The target was a bacterial pyridoxamine 5'-phosphate oxidase with the sequence: MIKDKHMPALQGMFPSWITSCSSDGEPNTTVISQIWYVDENHVALSFQFFNKTKKNISENPYAYATISDPSTLKQYNLELKFDHEETEGELFDEMDMKLQAIASMTGMTGIFKLRAADVYKVISISE

The starting design was a 65-residue minibinder with the sequence: SYREEIKDLLKEMIEEAKKYGNKQMVKLLKQLLDIVENEQDWYGEYLIRFFYVARDLVYEALENQ

Co-folded model of the target and the binder:
Amino acid sequence: MIKDKHMPALQGMFPSWITSCSSDGEPNTTVISQIWYVDENHVALSFQFFNKTKKNISENPYAYATISDPSTLKQYNLELKFDHEETEGELFDEMDMKLQAIASMTGMTGIFKLRAADVYKVISISE
Amino acid sequence: SYREEIKDLLKEMIEEAKKYGNKQMVKLLKQLLDIVENEQDWYGEYLIRFFYVARDLVYEALENQ
């Protein structure tokens, strides 16, 4: 599913956004700070303070993300299905370390610990 | 506020993209501005760091186009 051409957009450096819907069909769109490659069929999103998005996903596991290549500005639209959440382990630790690296790059000394790595299956990718 | 600071960063990026004539980037950045302006479930202290990185990436992309 995920190809080499998509990889620059999946390194978590440029803000992306995700749209989810409640069971009643009410949409919500929010900025996501990190979206990372897991394998050819999965991505991980950082979960921090997405109360409405988390509620929508619990009712309807399908979501749509728009990601951008930071050097070419090419956008990709991902159809996603929530798979599972990780609050520890290798993927979680790697994502938390990347969060701390961004904090260091911006001169921020405060620590925001990653709350969760939310793993989604990639159903389709379009342009 | 952090929301206003993020909006100011996005407006700066939009004006720079317009200066270079990069209509695709203007469209992308306006979508982000609209989302930031209307998002109810907001934690700007967390997100601001990513938008400073985004500004650096936008400037780099425009200079290398």
């Amino acid at each position: 599913m995920i190809k080499d051409k998509h990889m620059p957009a999946l390194q978590g450096m440029f803000p992306s956004w995700i749209t989810s819907c409640s069971s009643d069909g009410e949409p919500n769109t929010t900025v996501i700070s990190q979206i990372w490659y897991v394998d050819e069929n999965h991505v991980a999103l950082s979960f921090q303070f997405f109360n409405k998005t988390k509620k929508n996903i619990s009712e309807n596991p399908y979501a749509y993300a728009t990601i951008s290549d930071p050097s070419t500005l090419k956008q990709y639209n991902l159809e996603l299905k929530f798979d599972h959440e990780e609050t520890e382990g290798e993927l979680f630790d790697e994502m938390d370390m990347k969060l701390q690296a961004i904090a260091s790059m911006t001169g921020m000394t405060g620590i925001f610990k990653l709350r969760a790595a939310d793993v989604y299956k990639v159903i389709s990718i379009s342009e | 506020s952090y929301r206003e600071e993020i909006k100011d960063l996005l407006k700066e990026m939009i004006e720079e993209a317009k200066k270079y004539g990069n209509k695709q980037m203007v469209k992308l950045l306006k979508q982000l501005l609209d989302i930031v302006e209307n998002e109810q479930d907001w934690y700007g202290e967390y997100l601001i760091r990513f938008f400073y990185v985004a500004r650096d990436l936008v400037y780099e992309a425009l200079e290398n186009q």

The site centred on target strands carrying Trp17, Asn28 to Val31 and Leu73, together with the loop from Met13 to Pro15. It extended to a helical turn at Asn51 to Thr53 and to a hydrophobic patch of Leu99, Ile102, Met108 and Phe112. The binder met this surface with its second and third helices and the loop between them. All structures and binding outcomes were predicted by modelling, and none was measured. Each trial was built on, and compared with, the best design up to that point, termed the parent.

## Trial 1: E39S

The mutation E39S, in the binder's loop, gave a large predicted gain and was carried forward. Glu39 had hydrogen-bonded to target Thr30 and the backbone of Val31. Serine kept the Thr30 bond but took the backbone of Thr29 as its other partner, while the neighbouring binder residue, Gln40, gained a backbone hydrogen bond to target Asn28. The shorter side chain probably let the loop settle closer to the strand, outweighing losses elsewhere, such as the bond from binder Tyr46 to target Ser33.

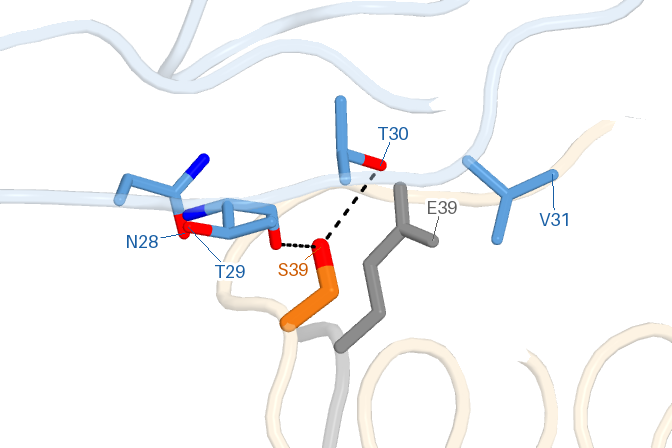
E39S beside target Asn28 to Val31, with the old side chain in gray, the new one in orange and target residues in blue. Throughout, dashed lines are the polar contacts of just the one model drawn; the text goes by what most predictions agree on, which may be fewer bonds.

## Trial 2: L32K

With L32K, in the second helix, the modelled interaction became much weaker, and the parent was retained. Leu32 had rested against target Pro15, Trp17 and Val31, whereas the lysine variant could not be placed reliably on the target. The likely cause was the cost of burying a charge among nonpolar side chains.

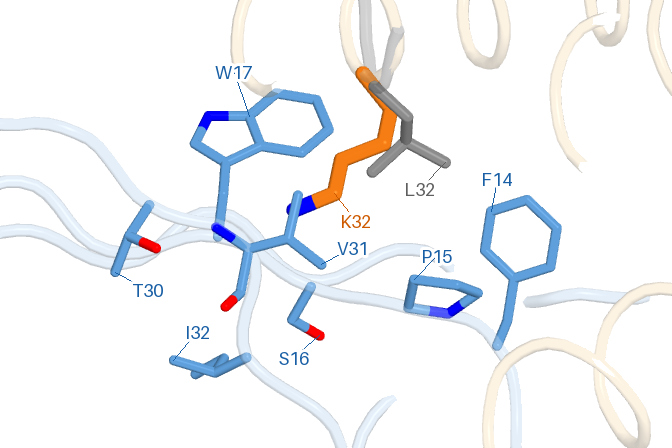
L32K, with the variant laid onto the parent's pose, among target residues including Pro15, Trp17 and Val31.

## Trial 3: Y46R

Predicted binding was essentially unchanged by Y46R, in the third helix, so the mutation was not kept. Tyr46 had lain against target Leu99, Ile102 and Phe112. Arginine instead hydrogen-bonded to the backbone of target Lys113 and came close to the like charge of Arg115, while binder Arg49 gained contact with target Ile111. The new interactions may have roughly offset the repulsion and the lost hydrophobic packing.

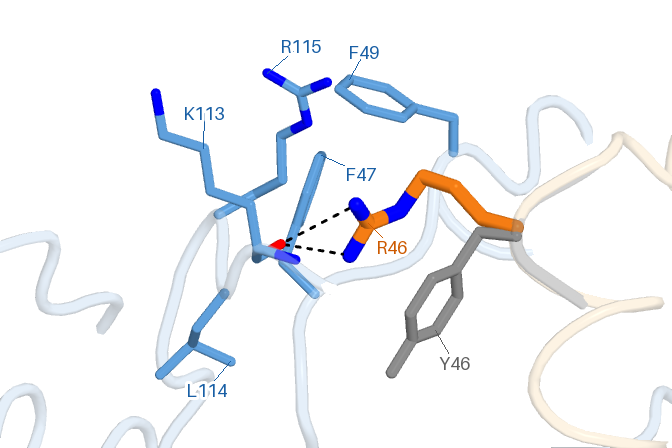
Y46R, with the parent laid onto the new pose, near target Phe47, Phe49 and Lys113 to Arg115.

## Trial 4: M25L

M25L, in the second helix, reduced predicted binding and was set aside. Both side chains touched target Leu73, so the local contacts did not explain the result. Farther away, binder Gln40 lost its hold on target Asn28, and binder Ser39 its packing against target Thr30. The branched leucine may have shifted the binder at the loop's expense, despite some new contacts along the third helix.

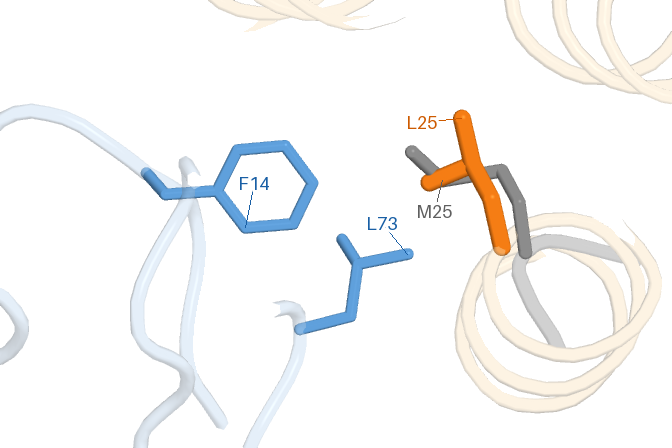
M25L beside target Phe14 and Leu73.

## Trial 5: D41Y

A large predicted loss followed the loop mutation D41Y, and the parent stood. Asp41 had hydrogen-bonded to target Asn28 and Thr53 and to the backbone from Asn51 to Thr53. A small carboxylate is well suited to the exposed amide groups at the start of a helix. Tyrosine, bulky and neutral, presumably could not fill that role, and no dependable bound arrangement emerged for the variant.

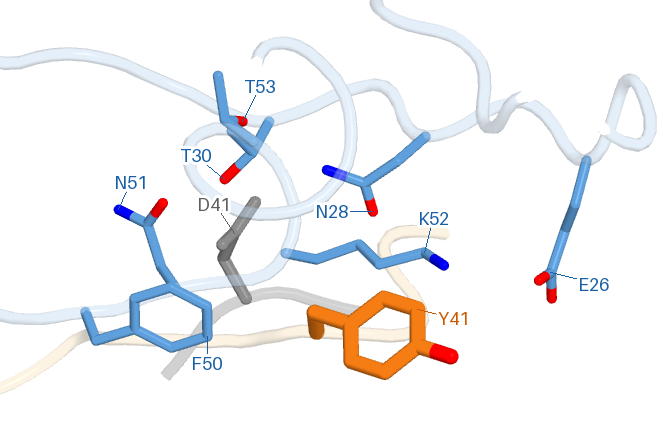
D41Y among target residues including Asn28, Thr30 and Asn51 to Thr53.

## Trial 6: Q24Y

Q24Y, in the second helix, left the modelled interaction about as strong as before and was not adopted. Gln24 had touched target Leu73 and hydrogen-bonded to its backbone. Tyrosine kept the contact without the bond, suggesting that the bond contributed little.

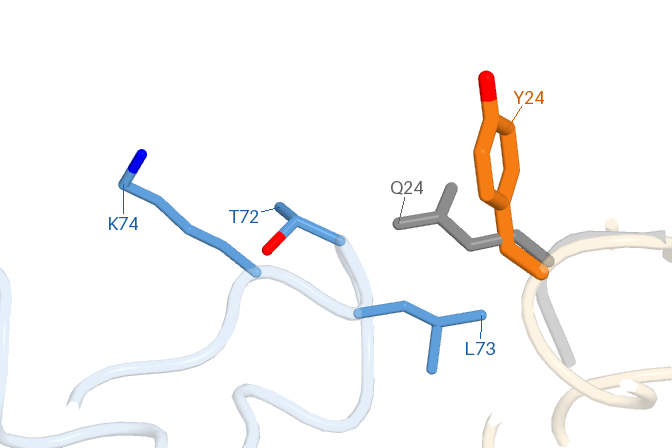
Q24Y beside target Thr72, Leu73 and Lys74.

## Trial 7: Q24K

At the same position, Q24K made no appreciable difference to predicted binding, and the parent remained. Lysine also stayed against target Leu73 and gave up the backbone bond. Since an amide, an aromatic ring and a charged chain all served, the position appeared to ask for little beyond some contact with that leucine.

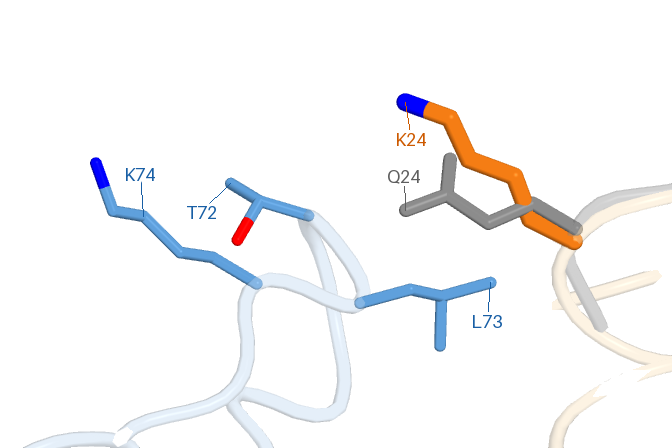
Q24K beside target Thr72, Leu73 and Lys74.

## Trial 8: I35N

Predicted binding fell sharply with I35N, in the second helix, and the mutation was discarded. Ile35 had fitted against target Trp17, Thr29, Thr30 and Val31, but the variant's placement was too uncertain for contacts to be read. Asparagine probably both removed hydrophobic packing and held a polar amide where it would struggle to find partners.

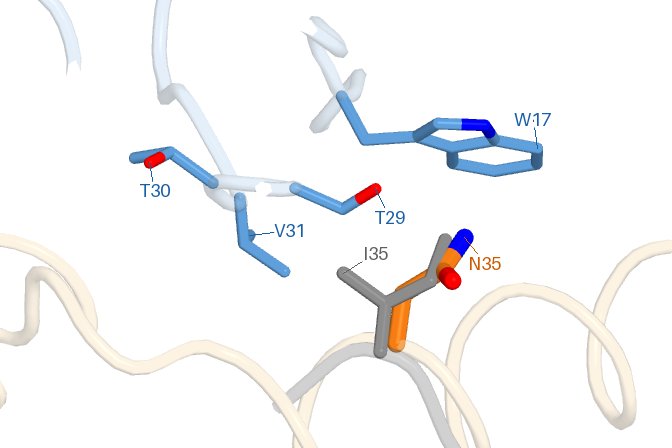
I35N beside target Trp17 and Thr29 to Val31.

## Trial 9: Y43P

The loop mutation Y43P weakened the modelled interaction and was not retained. Tyr43 had hydrogen-bonded to target Thr30 and the backbone of Val31, whereas proline simply touched target Phe49. Binder Trp42 also lost its contacts with target Asn51, and binder Asp41 its packing against target Thr53. Besides removing the tyrosine's bonds, proline's rigid backbone may therefore have distorted the loop.

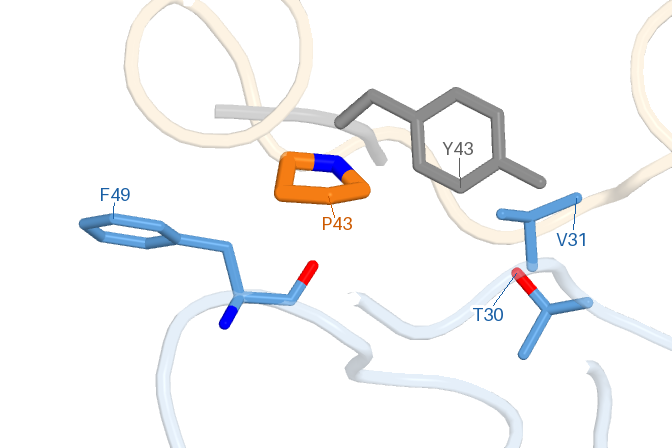
Y43P with target Thr30, Val31 and Phe49.

## Trial 10: Q24K/W42D

Together, Q24K/W42D improved predicted binding, and this variant became the parent. Lys24 again touched target Leu73 without bonding to its backbone. In the loop, Trp42 had leaned on target Asn51 and bonded to it through its own backbone, whereas Asp42 only grazed target Phe49 and Phe50. Binder Asp41 also lost its packing against target Thr53.

Because Q24K alone had been neutral on the same parent, the gain appeared to require W42D, although that mutation was never tested separately. The contacts, which were mostly losses, did not account for the improvement.

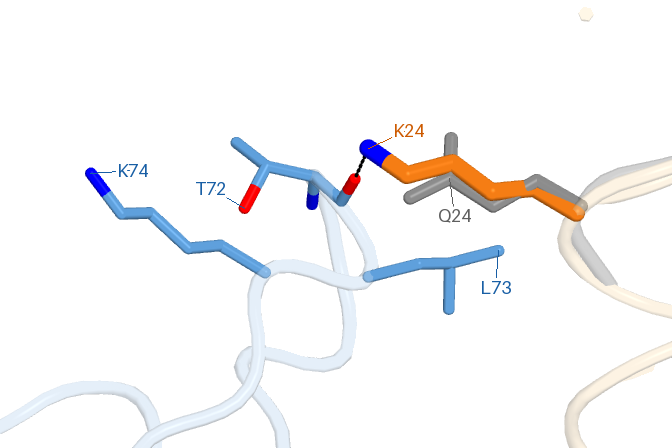
The Q24K mutation of Q24K/W42D, beside target Thr72, Leu73 and Lys74.

## Trial 11: M25L

On the new parent, M25L left predicted binding about level and was not kept. Methionine and leucine each reached target Phe14 and Leu73. Elsewhere, binder Phe50 gained contact with target Gln34, while binder Ala54 parted from target Pro15. Set against trial 4, this suggested that the cost of leucine depended on the rest of the binder, whose loop contacts survived this time.

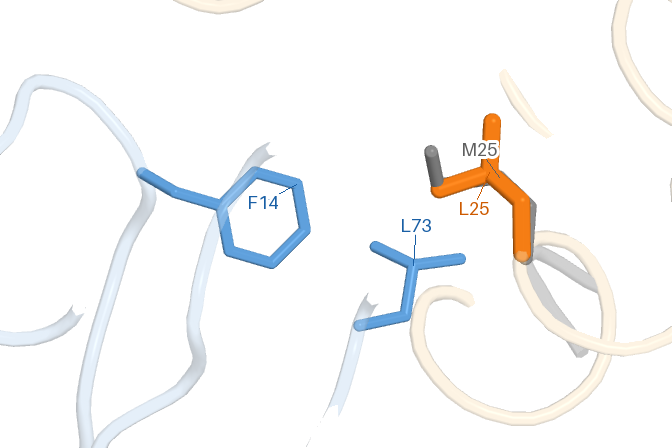
M25L with target Phe14 and Leu73.

## Trial 12: I35Q

I35Q produced a predicted loss, so isoleucine stayed. Glutamine remained against target Trp17 and Thr29 and formed a hydrogen bond to the latter, but gave up Thr30 and Val31. The bond apparently did not repay the lost nonpolar contact. Glutamine's longer reach to a polar partner may explain why it was less damaging than asparagine.

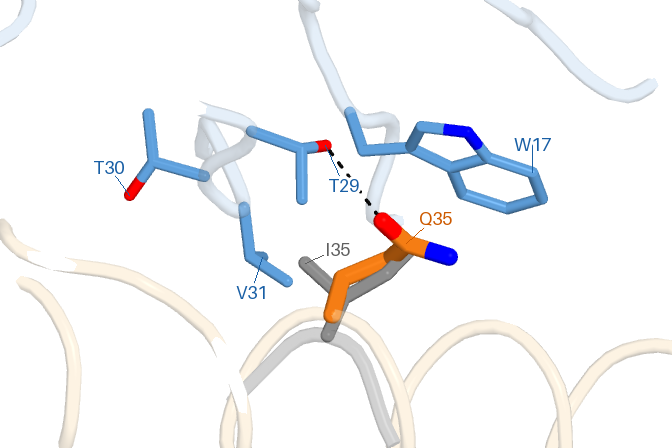
I35Q beside target Trp17 and Thr29 to Val31.

## Trial 13: L47V

The modelled interaction held steady under L47V, in the third helix, and the parent was retained. Leu47 had touched target Ser33, while valine touched target Phe49 instead. Binder Phe50 also drew away from target Phe14 and Pro15. The smaller aliphatic residue seemed to be tolerated, though the contacts did not show why those losses cost so little.

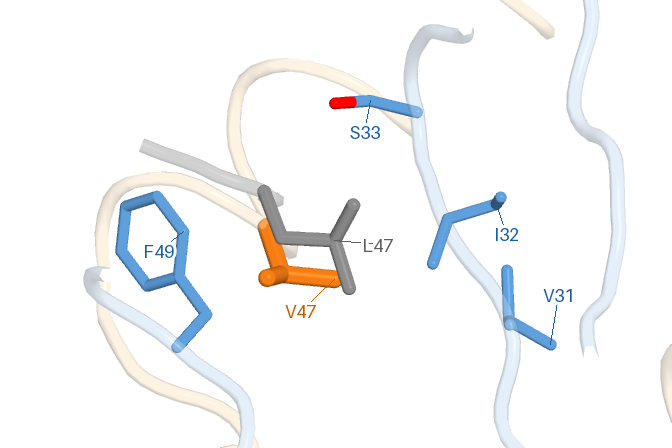
L47V with target Val31 to Ser33 and Phe49.

## Trial 14: A54F

A54F, also in the third helix, strengthened the modelled interaction and was carried forward. Ala54 had reached only target Pro15, whereas phenylalanine covered both Pro15 and Phe14, with no contacts lost elsewhere. Aromatic rings pack well against proline and against one another, so the gain plausibly came from burying more of this nonpolar target loop.

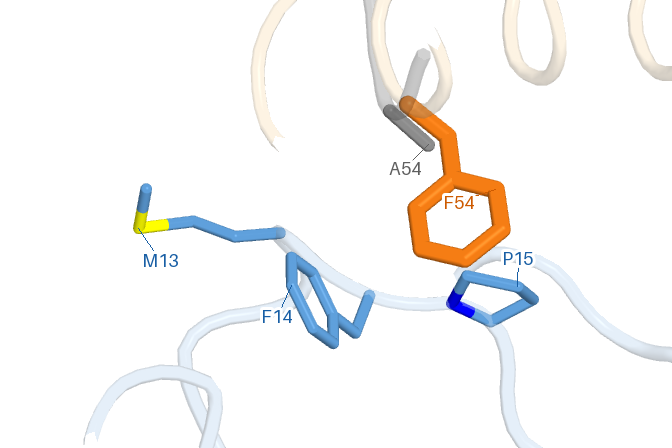
A54F beside target Met13, Phe14 and Pro15.

## Trial 15: I35G

Predicted binding was reduced by I35G, which was dropped. Where isoleucine had spanned target Trp17 and Thr29 to Val31, glycine merely brushed Thr29 and Val31. The binder's loop gained a hydrogen bond from Gln40 to target Glu26 and contact between Tyr43 and target Thr30, evidently too little to compensate. The loss was milder than with asparagine, perhaps because a gap costs less than a buried, unpaired amide, although the parents differed.

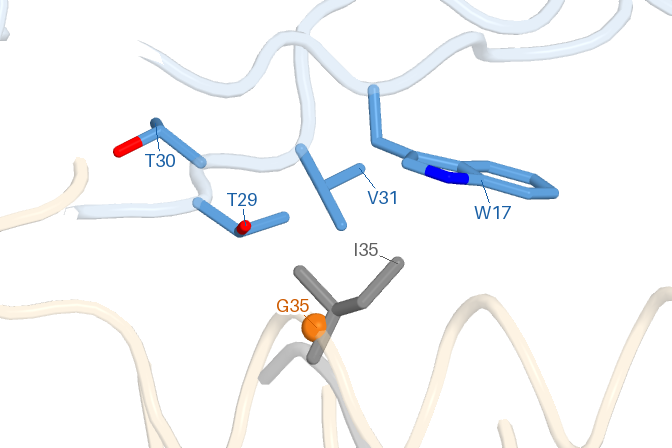
I35G beside target Trp17 and Thr29 to Val31.

## Trial 16: F51K

F51K, in the third helix, brought a large predicted loss and was rejected. Phe51 had sat against target Pro15 and Val31, but lysine found no lasting partner on the target. Binder Tyr46 also came away from target Leu99, Ile102 and Phe112. Placing a charge at this hydrophobic position thus seemed to unsettle more of the helix than the mutated residue alone.

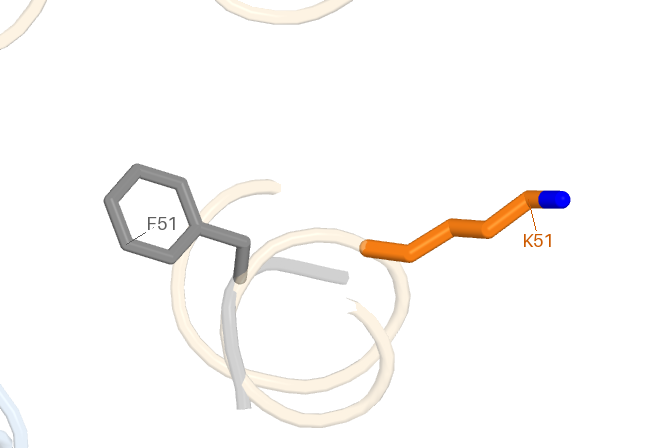
F51K, with the parent laid onto the new pose and no target residue near enough to be drawn.

## The final design and the target's preferences

The best design of the series carried Q24K/E39S/W42D/A54F. Its predicted binding was much stronger than that of the starting design, and its interface was modelled with confidence.

Its sequence was: SYREEIKDLLKEMIEEAKKYGNKKMVKLLKQLLDIVENSQDDYGEYLIRFFYVFRDLVYEALENQ

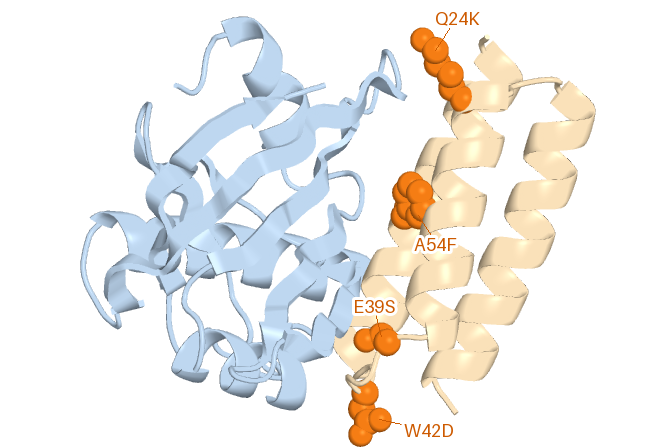
The whole final complex, with the target in pale blue, the binder in pale orange and the side chains that differ from the start as orange spheres.

The predictions favoured a hydrophobic binder face over target Phe14, Pro15, Trp17 and Val31, built from aliphatic Leu32 and Ile35 and aromatic Phe51 and Phe54. Beside it, they favoured short polar side chains in the binder's loop, with Ser39 bonding to the target strand at Thr29 and Thr30, and Asp41 to the helical turn at Asn51 to Thr53. Aspartate was preferred to tryptophan at binder position 42, at least alongside Lys24. Binder positions 24, 46 and 47 tolerated the replacements tried, whereas methionine was the safer choice at 25.

The changes to avoid, by these predictions, were lysine at binder position 32 or 51, a polar amide or glycine at 35, a bulky neutral ring in place of Asp41, and proline in place of Tyr43.